# Reading an interface one substitution at a time: a minibinder for a PNPOx-family protein

The target is a bacterial pyridoxamine 5'-phosphate oxidase family protein, and the binder is a 63-residue minibinder.

Target sequence: MNDSARPSFRSLDRDECMAILGRNSVGRIAYTSGNRVQIEPLSYVQHGAWLYGRTSNGSKLAATSTHWAPVAFEVDEVEAVFQWRSVVVHGGFYTLVDDGRADHDAEWWQGVQLLRGLIPDTFSGDDPVGFRTVLFRMAVQDVTGREAVPGRVPVLAVAAA

Starting binder sequence: MDEKIRALLREAAIKNGLDDLLDMVDNGDSIYEVADKAFDLADKYDLGSDKSLRKGLYLNVRR

In silico complex, binder last:
Amino acid sequence: MNDSARPSFRSLDRDECMAILGRNSVGRIAYTSGNRVQIEPLSYVQHGAWLYGRTSNGSKLAATSTHWAPVAFEVDEVEAVFQWRSVVVHGGFYTLVDDGRADHDAEWWQGVQLLRGLIPDTFSGDDPVGFRTVLFRMAVQDVTGREAVPGRVPVLAVAAA
Amino acid sequence: MDEKIRALLREAAIKNGLDDLLDMVDNGDSIYEVADKAFDLADKYDLGSDKSLRKGLYLNVRR
Repeated sequence: MNDSARPSFRSLDRDECMAILGRNSVGRIAYTSGNRVQIEPLSYVQHGAWLYGRTSNGSKLAATSTHWAPVAFEVDEVEAVFQWRSVVVHGGFYTLVDDGRADHDAEWWQGVQLLRGLIPDTFSGDDPVGFRTVLFRMAVQDVTGREAVPGRVPVLAVAAA
Repeated sequence: MDEKIRALLREAAIKNGLDDLLDMVDNGDSIYEVADKAFDLADKYDLGSDKSLRKGLYLNVRR
């Protein structure tokens, strides 16, 4: 009885999740600092299997950048209570540096170019968040997604005006 | 630190023939204006492999 009248929920596959990550530029990063779970909004750029972003020097997030710090990241698109998509990524968090190693230096520069593509004033004198001097990237290692779709409410299309 | 950043960006400007950037460095323009110009030129001419340019910009970002 009326199964199609109820909202439905489904798991998204990896390609669908990556598409959602690729077309958005703001998400929320979750991480542990001390005994507290922290969550904060971030602008990001998806490129390949990586999410690139920036944070403040000395921030709690930057302090978790010492090797092998698992983080979670969430992006969503919400139209209504039962019409939305949400993607959660779990992966490693790595700061980007130019320290003279060619691979590190190239990764830092790539991060700069990707972020300036999103916000052209990134690292200029007009940078709206110039205090965010630490670039990072997060690996898209484990990705899951959910979608809510509204139920098909039988509409009696026969309406006498 | 500003002096080191200026020296690196000046070296990159000479090497790559970036006369406008060289003029800004030699005219004593603010480090923010010099670095912003250098970022724009690096994007425009794909100069991310230039070690002096990249290090100068990195040090500027991390100041």

Nothing here has been measured in a lab: the structures are computed, and each effect is called from the interface score of a structure prediction model.

## Helix 3 and helix 4 meet the target's edge

What happens when two binder positions become histidine together, Y32→H on helix 3 and K55→H on helix 4? The calculation favors the pair, so Y32→H/K55→H becomes the parent sequence, as any favored variant does here. Y32 packs against the target's G125, and H32 still does. K55 hydrogen-bonds to the backbone of the target's D98, whereas H55 bonds to D98 through both its side chain and its own backbone. The closer engagement of D98 may help, but the two substitutions arrive together and the credit cannot be divided.

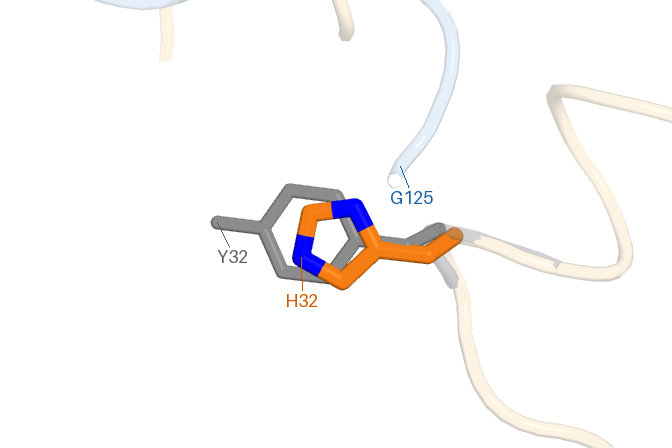
Y32→H beside the target's G125, with the old side chain in gray, the new one in orange and the target residue in blue. Dashes in these pictures mark polar contacts in a single prediction; the discussion ignores those that don't recur across predictions.

Does a longer acid suit helix 3 better, with D43→E? This variant is favored too, and E43 is carried forward. D43 forms a salt bridge with the target's R116. E43 keeps that bridge and adds packing and a hydrogen bond to Q113. Glutamate has the same charge on a longer side chain, which probably lets it serve both neighbors.

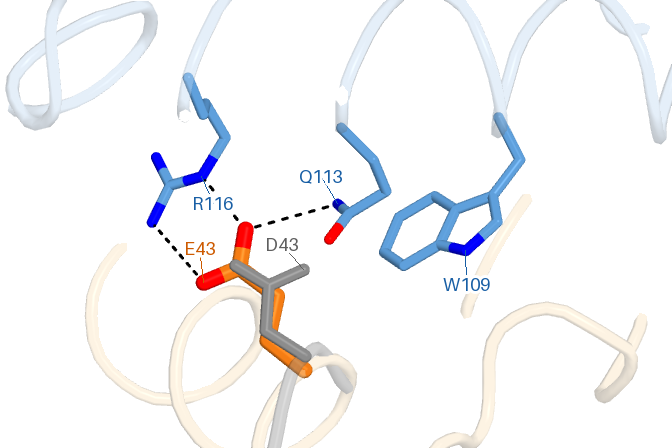
D43→E with the target's W109, Q113 and R116.

Can aromatic residues do the work at both E43→Y and Y58→F? The calculation strongly disfavors this double variant, and the parent sequence stays. Y43 still packs on Q113 but loses the hydrogen bond there and the salt bridge with R116. F58 keeps Y58's packing on V97, D98 and W108, while the binder's R62 loses a hydrogen bond to N57. The missing charge at 43 is a plausible cause, though this pair alone cannot prove it.

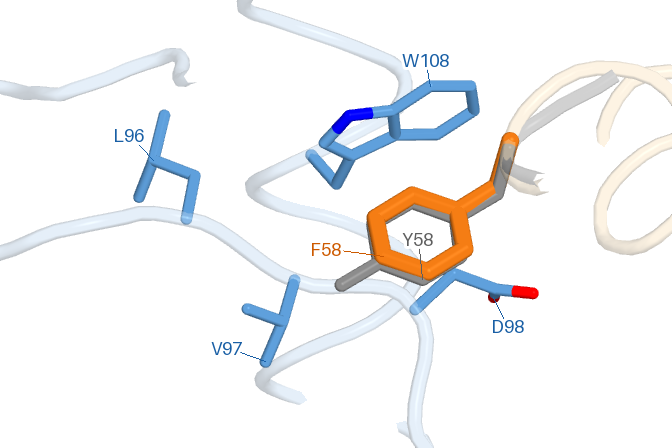
Y58→F with the target's L96, V97, D98 and W108.

## Around W108 and W109

How does the site take F39→Y on helix 3 combined with R62→H on helix 4? This variant is strongly disfavored and set aside. In the parent sequence, F39 packs on W109, V112, R116 and F123, and R62 packs on T133 and hydrogen-bonds to N57. With both changed, the model no longer places the binder with confidence, so there are no new contacts to compare and no way yet to tell the two apart.

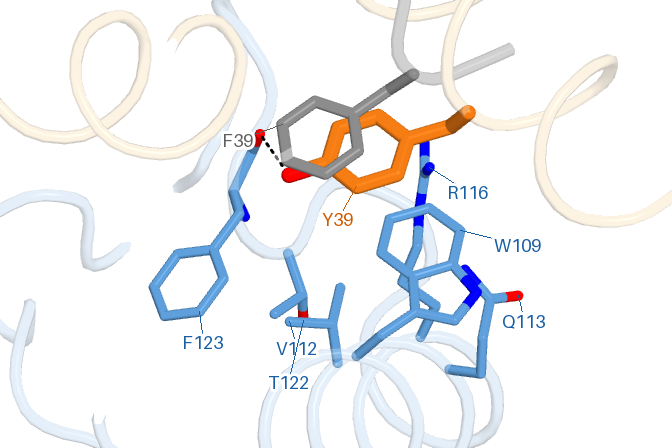
F39→Y with the target's W109, V112, Q113, R116, T122 and F123.

What if F39→Y is made alone? It is strongly disfavored by itself, again without a trustworthy placement, and the parent sequence is unchanged. Tyrosine differs from phenylalanine by one hydroxyl. The likely problem is that this polar group has to sit among largely nonpolar neighbors such as W109, V112 and F123.

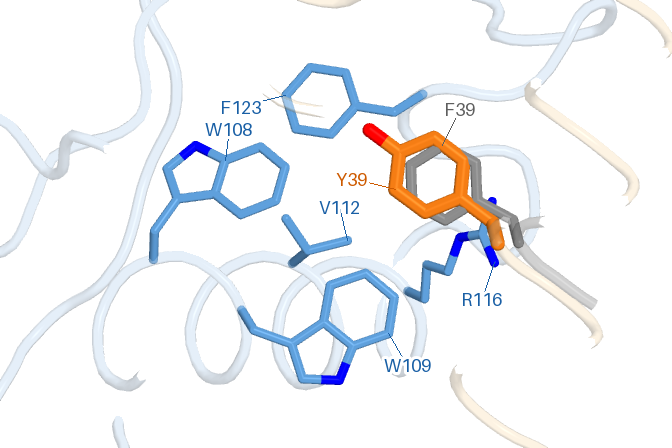
F39→Y with the target's W108, W109, V112, R116 and F123.

Could an aliphatic side chain replace the aromatic one on helix 4, as in Y58→I? The calculation strongly disfavors it, and Y58 remains. Y58 packs on V97, D98 and W108, while the isoleucine variant has no reliable placement. Isoleucine is greasy but has no flat ring to lay against W108, which may be what is missed.

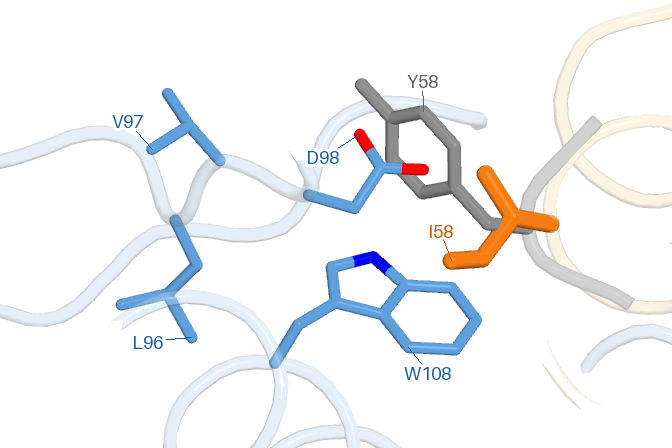
Y58→I with the target's L96, V97, D98 and W108.

Is the positive charge at position 54 needed, or will R54→Y do? This variant is strongly disfavored, and R54 stays. The arginine forms salt bridges with D98 and D105 and packs on both of them and on W108 and W109. Tyrosine could offer a ring to the tryptophans but no charge to the two acids, a likely reason that the predicted placement falls apart.

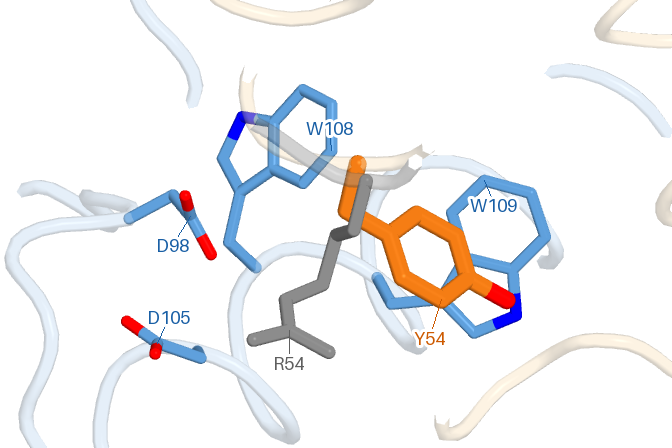
R54→Y, laid onto the earlier design's pose, with the target's D98, D105, W108 and W109.

## From R116 to the binder's loop

Can helix 3 carry a longer acid at D40→E while helix 4 takes R62→Y? The pair is strongly disfavored, and the parent sequence holds. D40 forms a salt bridge with R116, and R62 touches N57 and T133. Glutamate keeps the charge at 40, so loss of charge there cannot be the explanation. Its extra length may fit poorly, or the tyrosine may be at fault; the pair does not say which.

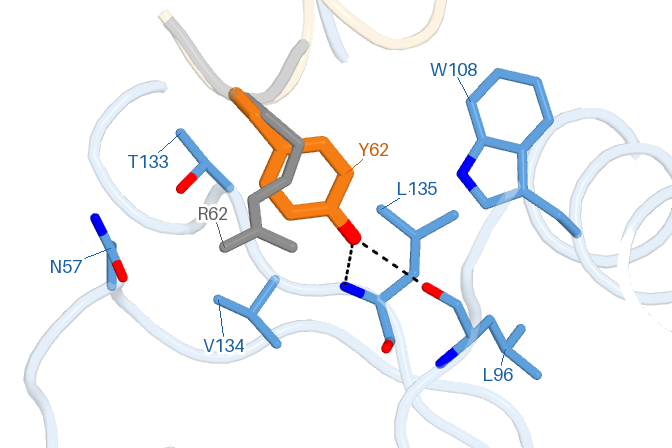
R62→Y with the target's N57, L96, W108, T133, V134 and L135.

What does a positive charge do on helix 3, with E43→K alongside Y58→F? This variant is strongly disfavored and dropped. K43 makes only slight contact with Q113 and has no salt bridge with R116. F58 holds its usual packing, and R62 again loses its bond to N57. Lysine and R116 are both positive, so repulsion is a reasonable suspicion.

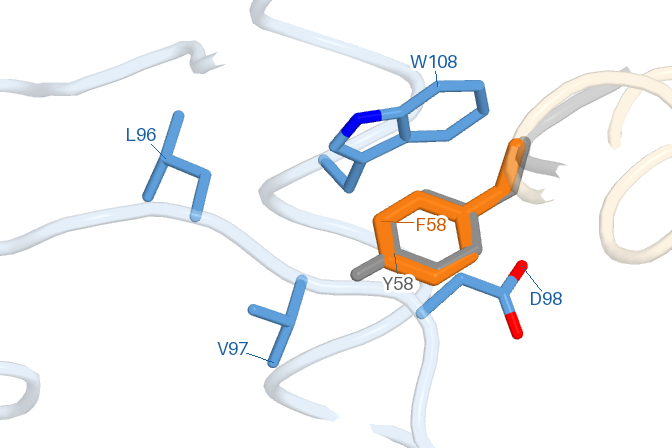
Y58→F, from the variant that also carries E43→K, with the target's L96, V97, D98 and W108.

And Y58→F alone? The calculation is indifferent: the variant comes out about level with the parent sequence, which is kept. F58 packs on V97, D98 and W108 just as Y58 does, and the bond between R62 and N57 disappears without visible cost. The ring seems to matter here more than the hydroxyl. It also follows that Y58→F is unlikely to explain the two poor pairs containing it, which points toward position 43.

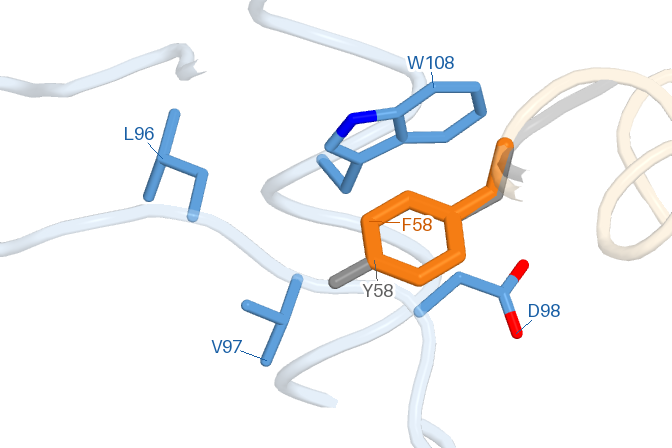
Y58→F as a single substitution, with the target's L96, V97, D98 and W108.

Can the loop between the helices accept a side chain, with G48→V? The variant is strongly disfavored, and G48 stays. Glycine hardly meets the target here, coming only lightly near W109, so lost contacts do not explain the result. Glycine allows backbone shapes that valine resists, and the loop may depend on one.

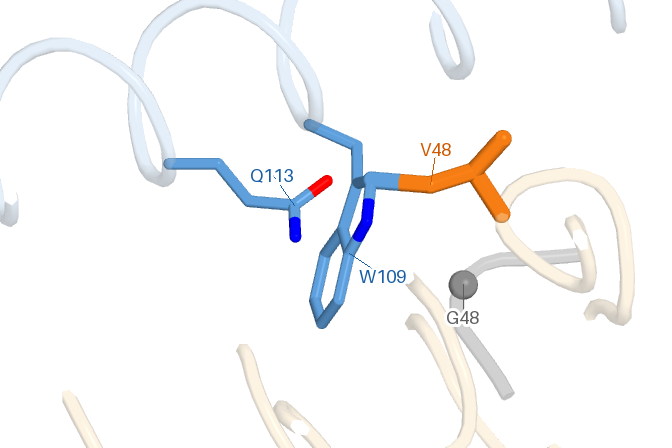
G48→V with the target's W109 and Q113.

## Along D98, D105 and T133

Will a smaller, less reliably charged side chain serve at position 54, with R54→H? It is disfavored, less severely than tyrosine was, and the arginine remains. H54 still packs on D98, D105, W108 and W109, and it hydrogen-bonds to D98 and to the backbone of D105. Both salt bridges are gone, however. Histidine is mostly neutral at ordinary pH, so it probably answers the two acids less fully.

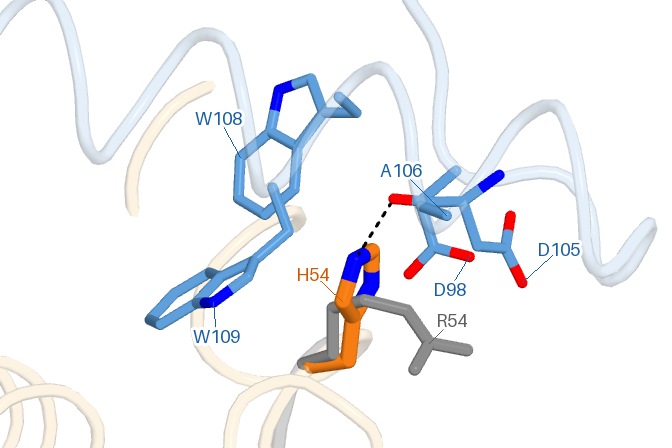
R54→H with the target's D98, D105, A106, W108 and W109.

Does position 55 prefer lysine after all, as H55→K would test? The calculation disfavors the return to lysine, and H55 is kept. The histidine's hydrogen bond to D98 gives way to one from K55 to the backbone of D98. Lysine brings a positive charge near an acid and still loses, so charge alone is not what counts. The contacts otherwise say little about why.

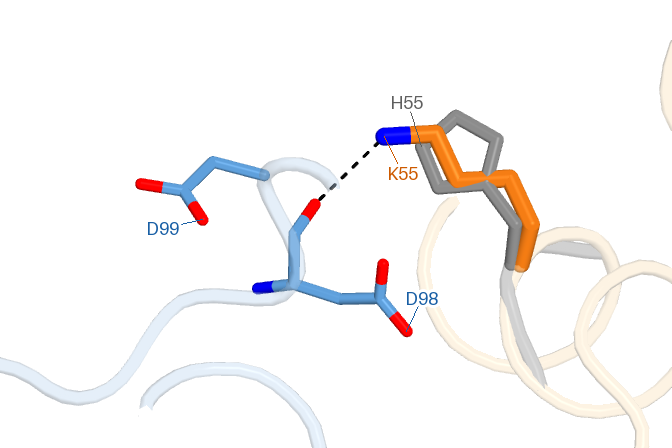
H55→K with the target's D98 and D99.

Can a large aromatic residue sit near the end of helix 4, with R62→W? This is strongly disfavored, and R62 stays. The arginine packs on T133 and hydrogen-bonds to N57, while the tryptophan variant has no dependable placement. Losing the N57 bond is tolerated when Y58 becomes phenylalanine, so that loss alone is a weak explanation. Tryptophan's bulk may be the larger issue.

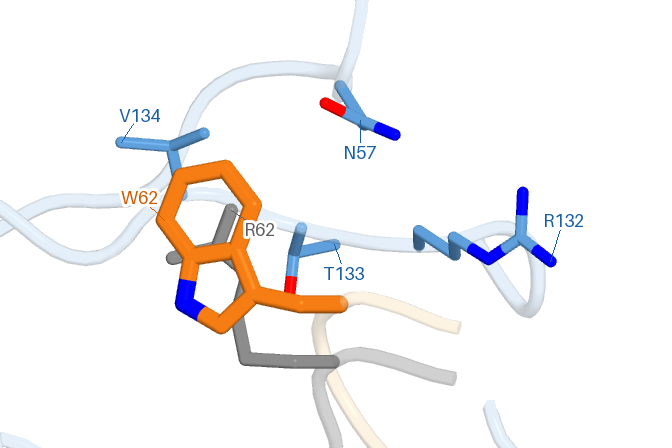
R62→W with the target's N57, R132, T133 and V134.

## Q113, F123 and back to D98

What does E43→R do with no other change? It is strongly disfavored, and E43 remains. R43 grazes Q113 and gives up both the hydrogen bond there and the salt bridge with R116. Here the effect belongs to position 43 alone, and it fits the idea that a positive side chain is unwelcome beside R116.

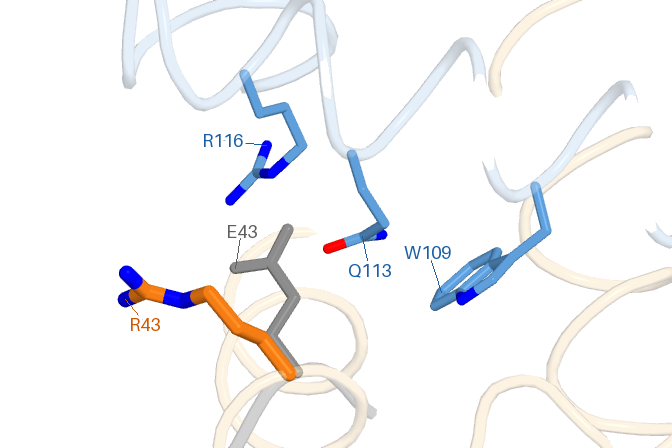
E43→R with the target's W109, Q113 and R116.

Is there room for an aromatic residue at N60→Y on helix 4? The calculation favors it, and Y60 joins the parent sequence. N60 makes only faint contact with F123; Y60 makes light contacts with F123, S124 and G125. R62 loses its bond to N57 once more. A larger aromatic side chain probably covers more of this surface, though such light contacts explain the gain only in part.

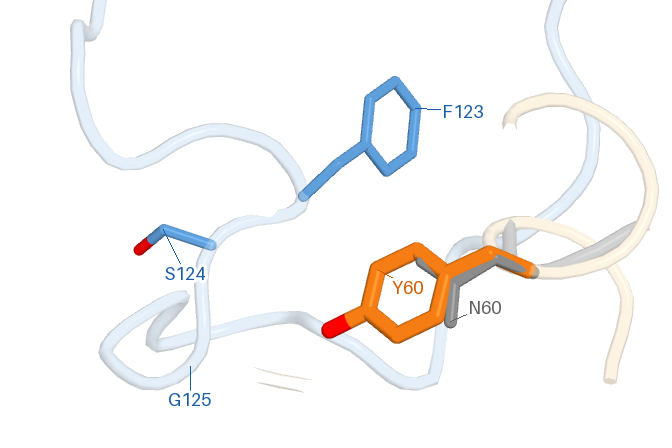
N60→Y with the target's F123, S124 and G125.

Finally, can helix 4 take two positive residues, H55→K and Y58→R? The pair is strongly disfavored, and the parent sequence stands. H55's backbone bond to D98 and Y58's packing on V97, D98 and W108 have no reliable replacement. Since H55→K alone is disfavored less severely, the loss of the ring at 58 probably adds to the damage, although that earlier test was made before Y60 was present.

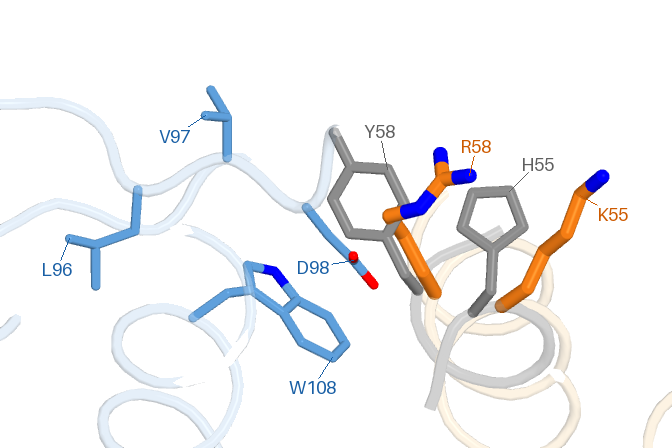
Y58→R and H55→K with the target's L96, V97, D98 and W108.

The best design carries Y32→H, D43→E, K55→H and N60→Y, and the calculation strongly favors it over the starting one.

Final binder sequence: MDEKIRALLREAAIKNGLDDLLDMVDNGDSIHEVADKAFDLAEKYDLGSDKSLRHGLYLYVRR

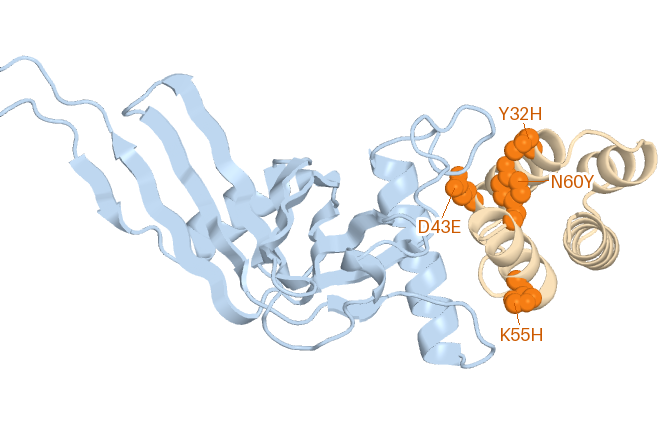
The whole final complex, with the target in pale blue, the binder in pale orange and the side chains that differ from the start as orange spheres.

## What this target wants from a binder

The predictions favor a nonpolar aromatic ring at 39, against W109, V112 and F123, where even one added hydroxyl is costly. Position 58 also wants a ring, against W108 and V97, but there phenylalanine and tyrosine do equally well, while isoleucine does not.

Charge should complement the target. Arginine at 54 suits D98 and D105 better than histidine or tyrosine. An acid at 43 suits R116 and Q113, with glutamate ahead of aspartate, and positive residues there are best avoided. D40 also pairs with R116, but its only test was tied to a change at 62, so its preference is unsettled.

At 55, histidine is expected to beat lysine beside D98. Tyrosine at 60 helps near F123, and glycine at 48 is best left alone. Arginine at 62 is safer than tryptophan; histidine and tyrosine there were tried only in pairs. The value of H32 by itself remains unknown.